A valine on a helix near the C-terminus of the target, the UPF0310 protein BSQ44_00510 from Pseudomonadota, offered a small hydrophobic foothold amid many charged side chains. A nanobody was modelled against this site and altered by swaps, each mutant being made from the running best and compared with it. All structures and outcomes were computed, so statements about binding describe how good an interface looked in prediction, with no experiment behind them.

The target sequence was: MAFWMGVASAQHARGGRDGGFAQLGHGKHIAVKSLRKGDWIVYYSPREGMGEGEVVQAFTTIGRVSSDAPYRAEQAMNFNPYRVDVDYLKDARPAPIKPLLDRLRLTRDQGAHWGMVLRGPKHRLDEEDMRLIAEAMGVLVEFESFQD

The starting nanobody, numbered sequentially rather than by an antibody scheme, was: EVQLVESGGGLVKPGGSLRLSCAASGFTFSDYIMAWFRQAPGKEREFVSAIRKDGGTYYADSVKGRFTISRDNAKNSLYLQMNSLRAEDTAVYYCAAFRRKGPSSFETYWGQGTLVTVSS

Modelled complex:
Amino acid sequence: MAFWMGVASAQHARGGRDGGFAQLGHGKHIAVKSLRKGDWIVYYSPREGMGEGEVVQAFTTIGRVSSDAPYRAEQAMNFNPYRVDVDYLKDARPAPIKPLLDRLRLTRDQGAHWGMVLRGPKHRLDEEDMRLIAEAMGVLVEFESFQD
Amino acid sequence: EVQLVESGGGLVKPGGSLRLSCAASGFTFSDYIMAWFRQAPGKEREFVSAIRKDGGTYYADSVKGRFTISRDNAKNSLYLQMNSLRAEDTAVYYCAAFRRKGPSSFETYWGQGTLVTVSS
């Protein structure tokens, strides 16, 4: 069981939640190749839309990978991204990252440069960080129900 | 009919202790994750502590080392021992029960709450 953070706009993250899937790194296989059934994924969203829009700087969706392996989907005529299916926790609420910066292992040693650590489409998290994020998103008990 | 009834709240001085109890009925207590939440006036309800079916425990950072959660499945009861109480612990404390029903589906029950006031 592994824990992952994807980085995408809030609009993109909600689109995946509504569709029951995750895709990362512009739909490339390498971005989702390591995701396995039972893994957890949370999206961090710096902004509402790609390249523009309201600053969000929050964890926006969280769920558990439900497909055994990545698959190709047809999203548009010339765009067939790789995806995994995700069972999203529907009661999760967005959680700002700033109150968590000193507590997350991902960011606590980065000082003012914490934003640089979040560059790139996907990051591995430890379980402690995922638990802290799930708590901040109001779904800690739901997250823990899968550890029994 | 599911019931969760909290007791043991009251007025206590800073540094004092209280023990909360939650009596459960109407469901199979041992099948549920049990938890305490609290809500201070004007704030959102926040997580305090949880205890899994296997006895594993979790605490919010603000209470770790001061509060101890426990359960007695034979008595259908959940407990919270609160030590070294602070003014910031003043809130209505809620007992909650959680069970997973499916991959994204959960069954949740809430008690009515018990008031804890920490004041000199």

That valine, V141, lay against binder residues I33 in CDR1, F98 in CDR3, and F37 and F47 in the framework. CDR2 faced the target's R131, E144 and terminal D148, while CDR3 stretched from the target's F146 to a strand carrying D87 and Y88. Farther out, binder E44 and D61 formed salt bridges with target R93 and R103, respectively.

The first mutant swapped I to N at position 33 and F to N at position 106, and was predicted to bind far more weakly. Binder I33 had touched target V141 and S145, and F106 had rested against target L89, E142 and F146. With asparagines there, the nanobody could not be placed reliably. Small polar amides probably made poor substitutes for hydrophobic side chains, though either swap could have been responsible.

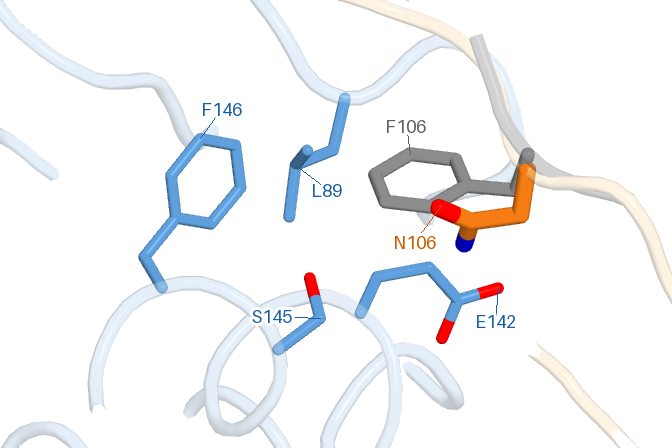
F to N at position 106 is shown on the earlier design's pose, with the old side chain gray, the new one orange, and target L89, E142, S145 and F146 blue. The close-ups each come from a single predicted structure, whose polar contacts are dashed; the discussion ignores those that don't recur across predictions.

Swapping D to K at position 54 and R to Q at position 100 brought a large predicted loss. Binder D54 had sat near the like charge of target D148, so lysine might have seemed a natural partner, while R100 had leaned on target F146. No dependable complex emerged to show what either new residue did.

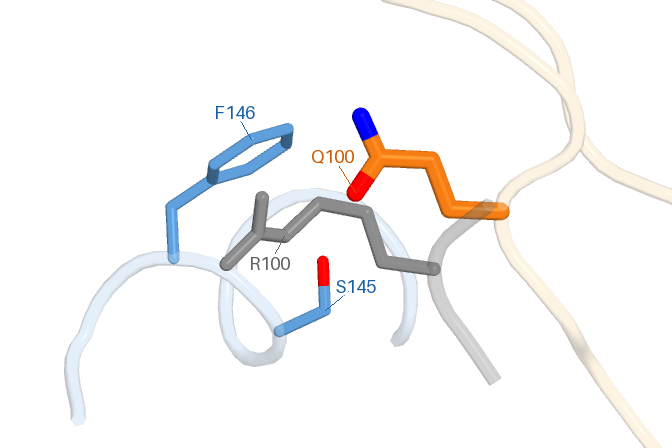
R to Q at position 100 is shown beside target S145 and F146.

With R to F at position 100 and S to N at position 104, the modelled interaction became much weaker. These CDR3 swaps replaced the arginine on target F146 and the serine that hydrogen-bonded to the backbone of target Y88. Two phenylalanines can pack well together, but the binding geometry was too uncertain to support such a pairing here.

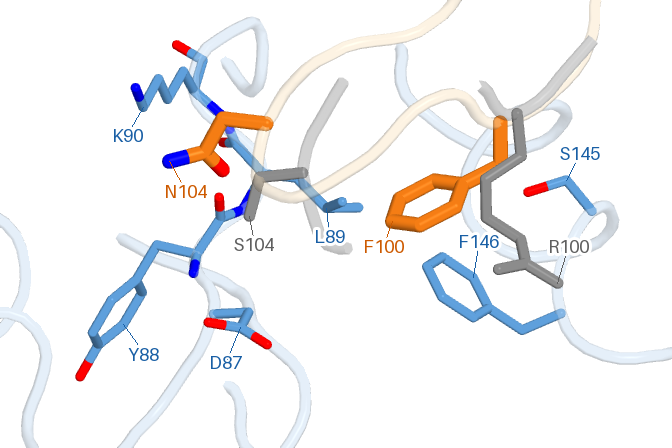
S to N at position 104 and R to F at position 100 are laid onto the earlier pose near target D87, Y88 and F146.

A mutant carrying D to Y at position 54 and Y to R at position 58 was predicted to bind about as tightly as the start, and was not kept. Binder Y54 removed the repulsion with target D148 but only grazed it. R58 traded the tyrosine's hydrogen bond to target E144 for a salt bridge, while bringing positive charge near target R131. Binder S104 also lost its hydrogen bond, so benefits and costs may have cancelled.

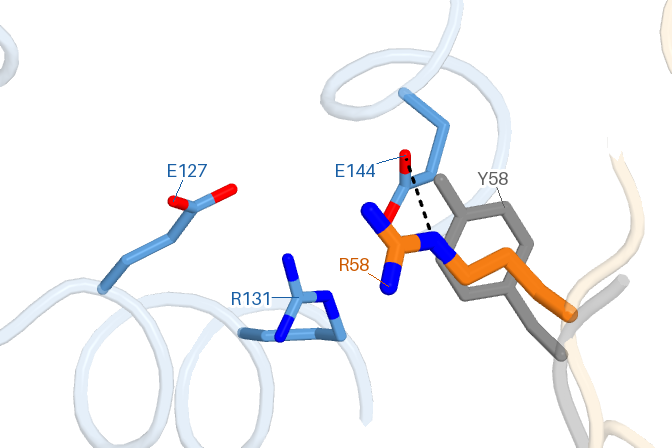
Y to R at position 58 is shown among target E127, R131 and E144.

Combining A to M at position 35, F to V at position 98 and P to K at position 103 gave a predicted loss. Where alanine had hardly reached target V141, M35 met L140, V141 and E144. Binder V98 touched target V141 and S145, and K103 added a salt bridge to target D87. Despite further new contacts elsewhere, binder R52 lost its bridge to target D148, and Y58 left target E144. The additions may have come at the expense of CDR2's fit.

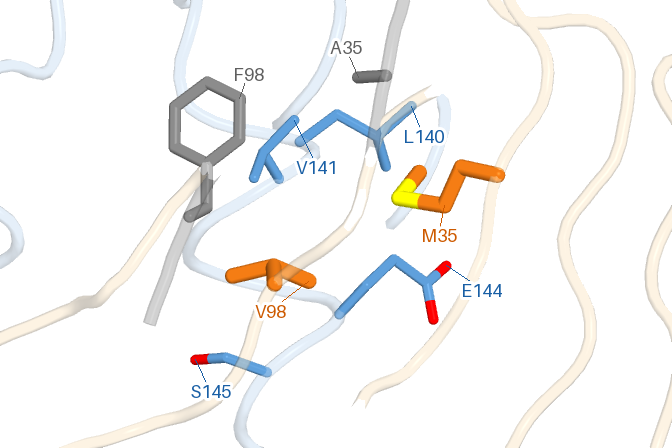
F to V at position 98 and A to M at position 35 are shown with target L140, V141, E144 and S145.

After swaps of I to V at position 33, Y to F at position 58 and S to T at position 104, the nanobody was predicted to bind more weakly. Binder V33 and F58 kept their predecessors' neighbours, but F58 could not hydrogen-bond to target E144. T104 leaned on target D87 instead of bonding to Y88, and binder R52 let go of target D148. The lost polar contacts offered a possible explanation.

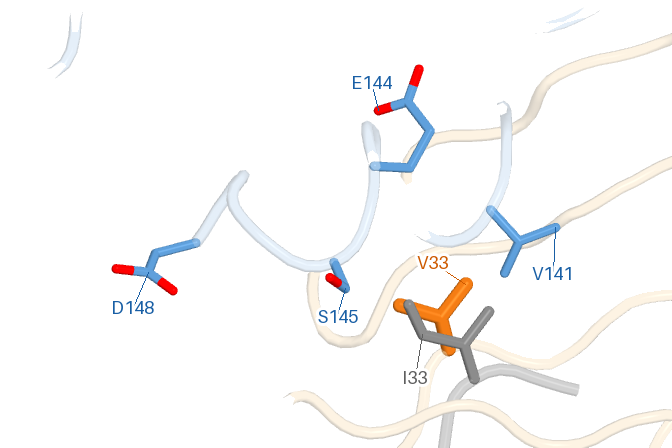
I to V at position 33 is shown near target V141, E144, S145 and D148.

Pairing K to R at position 53 with S to T at position 104 made the modelled interaction stronger, and this mutant became the running best. Binder K53 had merely touched target D148, whereas R53 also formed a salt bridge, to which arginine's broad guanidinium group is well suited. T104 again exchanged the bond to target Y88 for contact with D87. The bridge was a plausible source of the gain, although neither swap was tested alone.

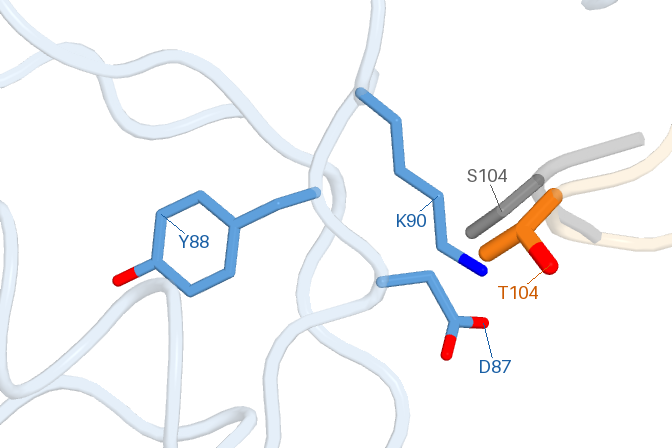
S to T at position 104 is shown beside target D87, Y88 and K90.

A single swap, P to G at position 103, produced a predicted loss. The binder's proline had rested on target D87, whereas glycine gave up that contact and only brushed target F146. A new contact between binder R100 and target S145 did not compensate. Proline probably supplied both a packing surface and a restraint on the shape of CDR3.

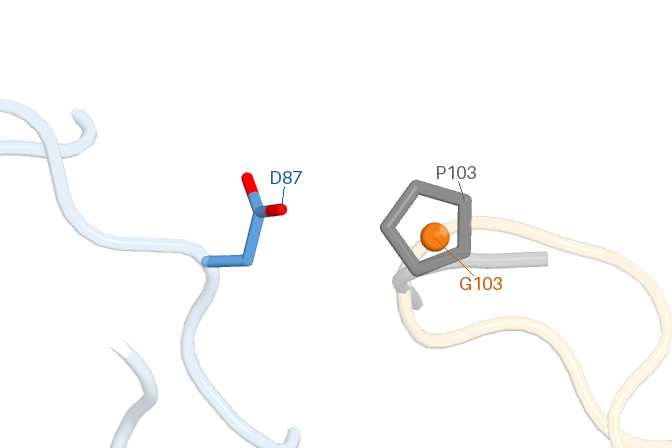
P to G at position 103 is shown next to target D87.

The mutant with R to H at position 53, D to E at position 54 and R to F at position 100 was predicted to bind far more weakly. It yielded no trustworthy arrangement, leaving only the old contacts as a guide. Histidine, shorter and usually neutral, was unlikely to preserve the salt bridge to target D148. Glutamate retained negative charge at a position near that aspartate, and phenylalanine again replaced the arginine on target F146.

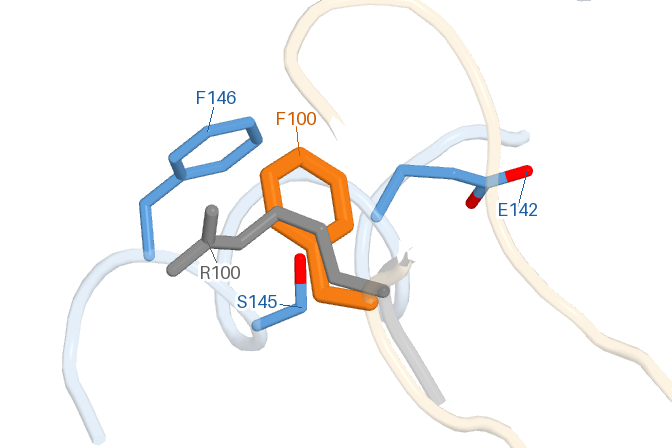
R to F at position 100 is laid onto the earlier pose beside target E142, S145 and F146.

On its own, Y to F at position 58 left predicted binding essentially unchanged, and the running best kept its tyrosine. The ring lost its hydrogen bond to target E144 but still lay against that residue, touching target L140 in place of R131. The hydroxyl therefore seemed dispensable, perhaps because a surface hydrogen bond gains little over bonds to water.

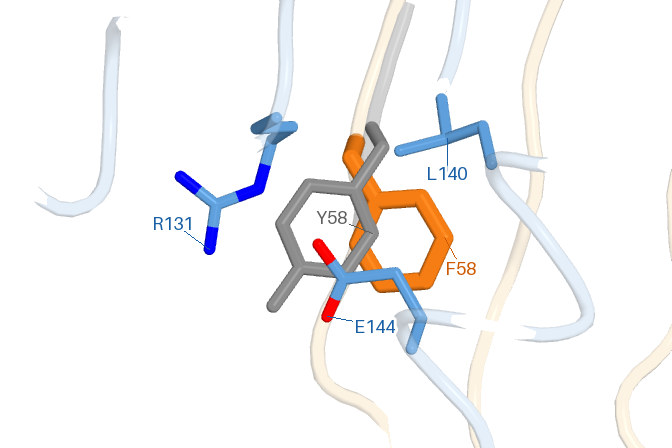
Y to F at position 58 is shown with target R131, L140 and E144.

When I to L at position 33, R to Y at position 52 and D to L at position 54 were introduced together, the modelled interaction weakened sharply. In the running best, I33 touched target S145, D54 lay near target D148, and R52 formed salt bridges with target E144 and D148. Removing a positive charge from this acidic patch was a likely cost, but the mutant had no reliable placement to confirm it.

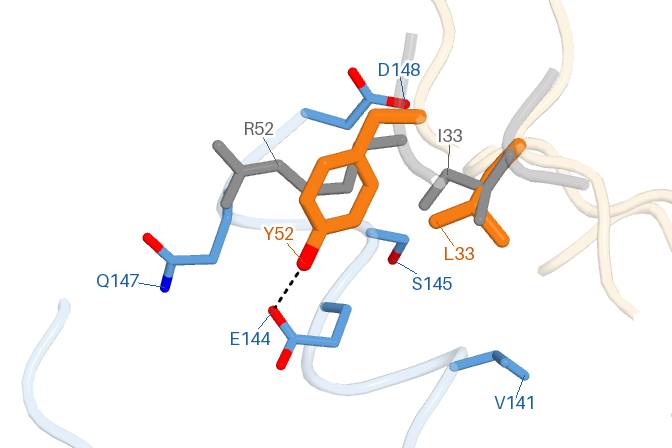
R to Y at position 52 and I to L at position 33 are shown with target V141, E144, S145 and D148.

Swaps of R to Y at position 100 and P to N at position 103 led to a large predicted loss. The old residues had contacted target F146 and D87, respectively, and the new ones could not be located with confidence. Losing the proline had already proved costly, so the aromatic ring could not take sole blame.

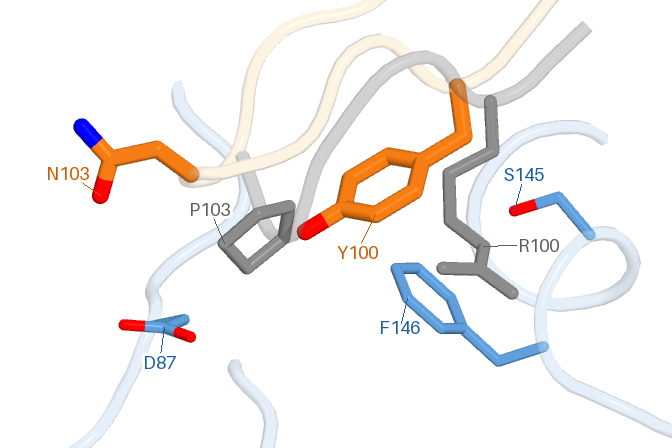
R to Y at position 100 and P to N at position 103 are shown near target D87, S145 and F146.

With I to L at position 33 and R to G at position 100, the nanobody was predicted to bind more weakly. Binder L33 met target V141 and E144 rather than S145, while G100 gave up target F146 for a backbone-to-backbone hydrogen bond with S145. Elsewhere, binder R52 approached the like charge of target R131, and framework contacts with target E135 and R103 disappeared, suggesting a wider shift in the fit.

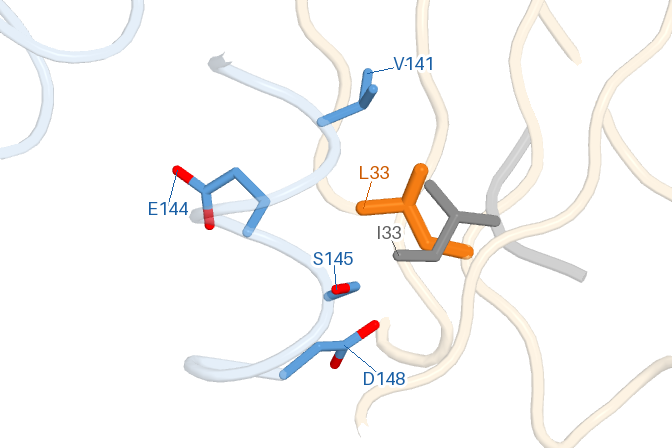
I to L at position 33 is shown beside target V141, E144, S145 and D148.

Tried alone, F to V at position 98 gave a predicted gain and joined R53 and T104 in the running best. Both side chains touched target V141, so the local contacts did not explain the difference. Binder R52 gained packing against target E144 and Q147 while nearing R131, I33 left target S145, and Y58 lost its hydrogen bond to target E144. The smaller valine may have let the helix settle differently, a benefit possibly masked earlier by its companion swaps.

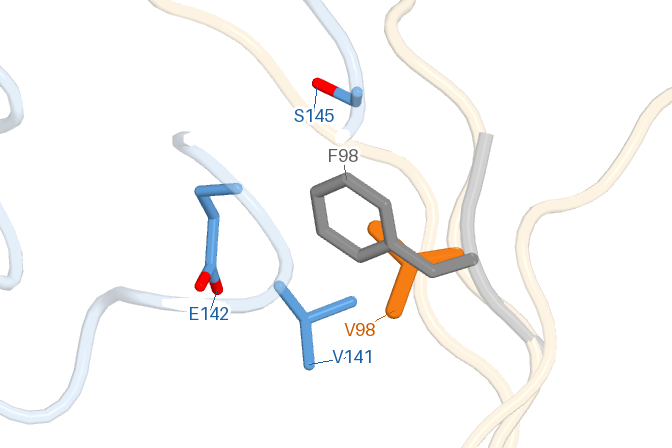
F to V at position 98 is shown with target V141, E142 and S145.

Joining Y to F at position 58 with P to G at position 103 weakened the modelled interaction. Binder F58 stayed against target R131 and E144 but lacked the hydrogen bond that tyrosine now made to R131, and G103 again abandoned target D87. The earlier single swaps pointed to glycine as the likelier cause.

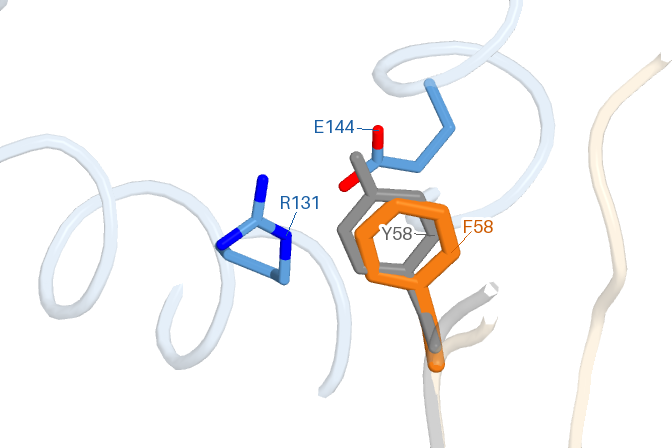
Y to F at position 58 is shown beside target R131 and E144.

A mutant combining I to V at position 33, Y to F at position 58 and R to P at position 100 was predicted to bind more tightly, and became the running best. Binder V33 touched target V141 and S145 instead of V141 and E144, and F58 kept its packing without the hydrogen bond. P100 met target S145 and F146, as arginine had. Binder A35 now reached target V141, and R53 gained backbone-mediated hydrogen bonds with target S145 and D148. Proline may have steadied CDR3 and allowed a closer fit, but the credit belonged to the swaps jointly.

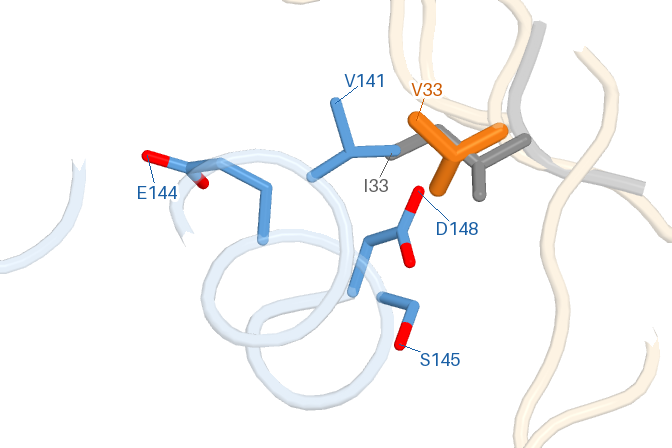
I to V at position 33 is shown among target V141, E144, S145 and D148.

Swapping R to N at position 52 and T to W at position 104 caused a large predicted loss, with no dependable complex. Binder R52 had bridged to target E144 and touched D148, a role that short, neutral asparagine was unlikely to fill. Tryptophan may also have been too bulky where threonine had met target D87.

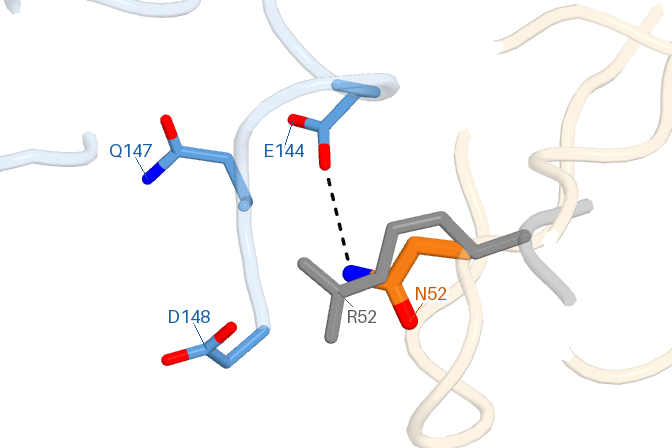
R to N at position 52 is shown near target E144, Q147 and D148.

With F to M at position 58 and P to Y at position 100, the modelled interaction became far weaker. Flexible methionine replaced the ring against target R131 and E144, and bulky tyrosine replaced the proline against target S145 and F146. The mutant's placement was too uncertain to separate their effects.

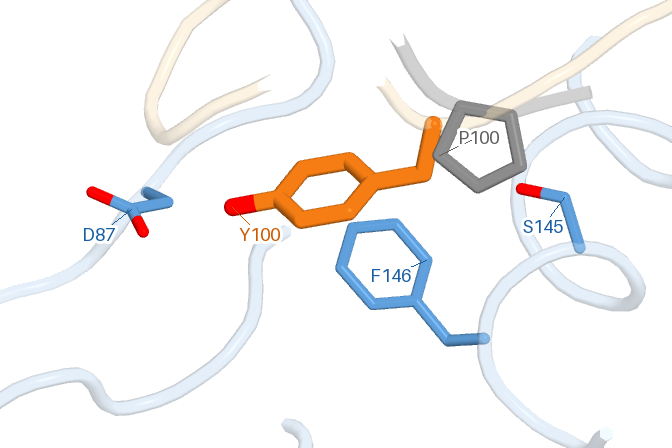
P to Y at position 100 is shown with target D87, S145 and F146.

The best design overall carried V33, R53, F58, V98, P100 and T104, had a confidently modelled interface, and was predicted to bind far more tightly than the start.

Its sequence was: EVQLVESGGGLVKPGGSLRLSCAASGFTFSDYVMAWFRQAPGKEREFVSAIRRDGGTFYADSVKGRFTISRDNAKNSLYLQMNSLRAEDTAVYYCAAVRPKGPTSFETYWGQGTLVTVSS

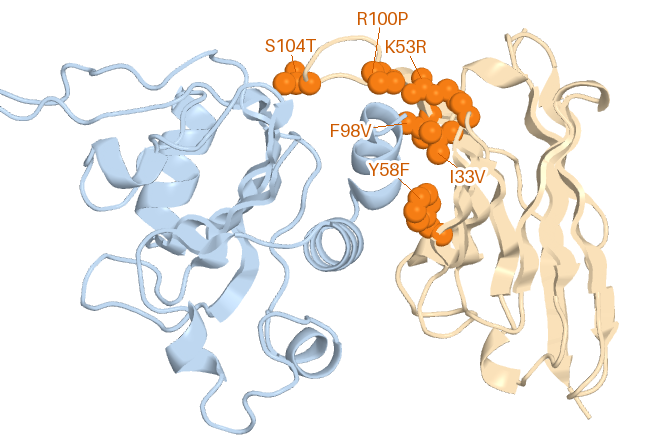
The whole final complex is shown with the target pale blue, the binder pale orange, and side chains that differ from the start as orange spheres.

The predictions favored a binder that surrounded target V141 with compact hydrophobic residues, V33, A35 and V98, backed by the framework rings F37 and F47. In CDR3, they favored P100 and F106 against target F146, and P103 and the modestly sized T104 against target D87. The target's acidic end suited arginines in CDR2, with R52 pairing with E144 and R53 with D148, while binder D54 was tolerated despite its charge. Position 58 suited a side chain able to lie against target R131 and E144, with no need for a hydroxyl.

The clearest preferences, isolated by single swaps, were for valine over phenylalanine at position 98 and proline over glycine at position 103. Less certainly, because those swaps came in groups, the predictions argued against an aromatic ring at position 100, asparagine at positions 33 and 106, and giving up either arginine in CDR2.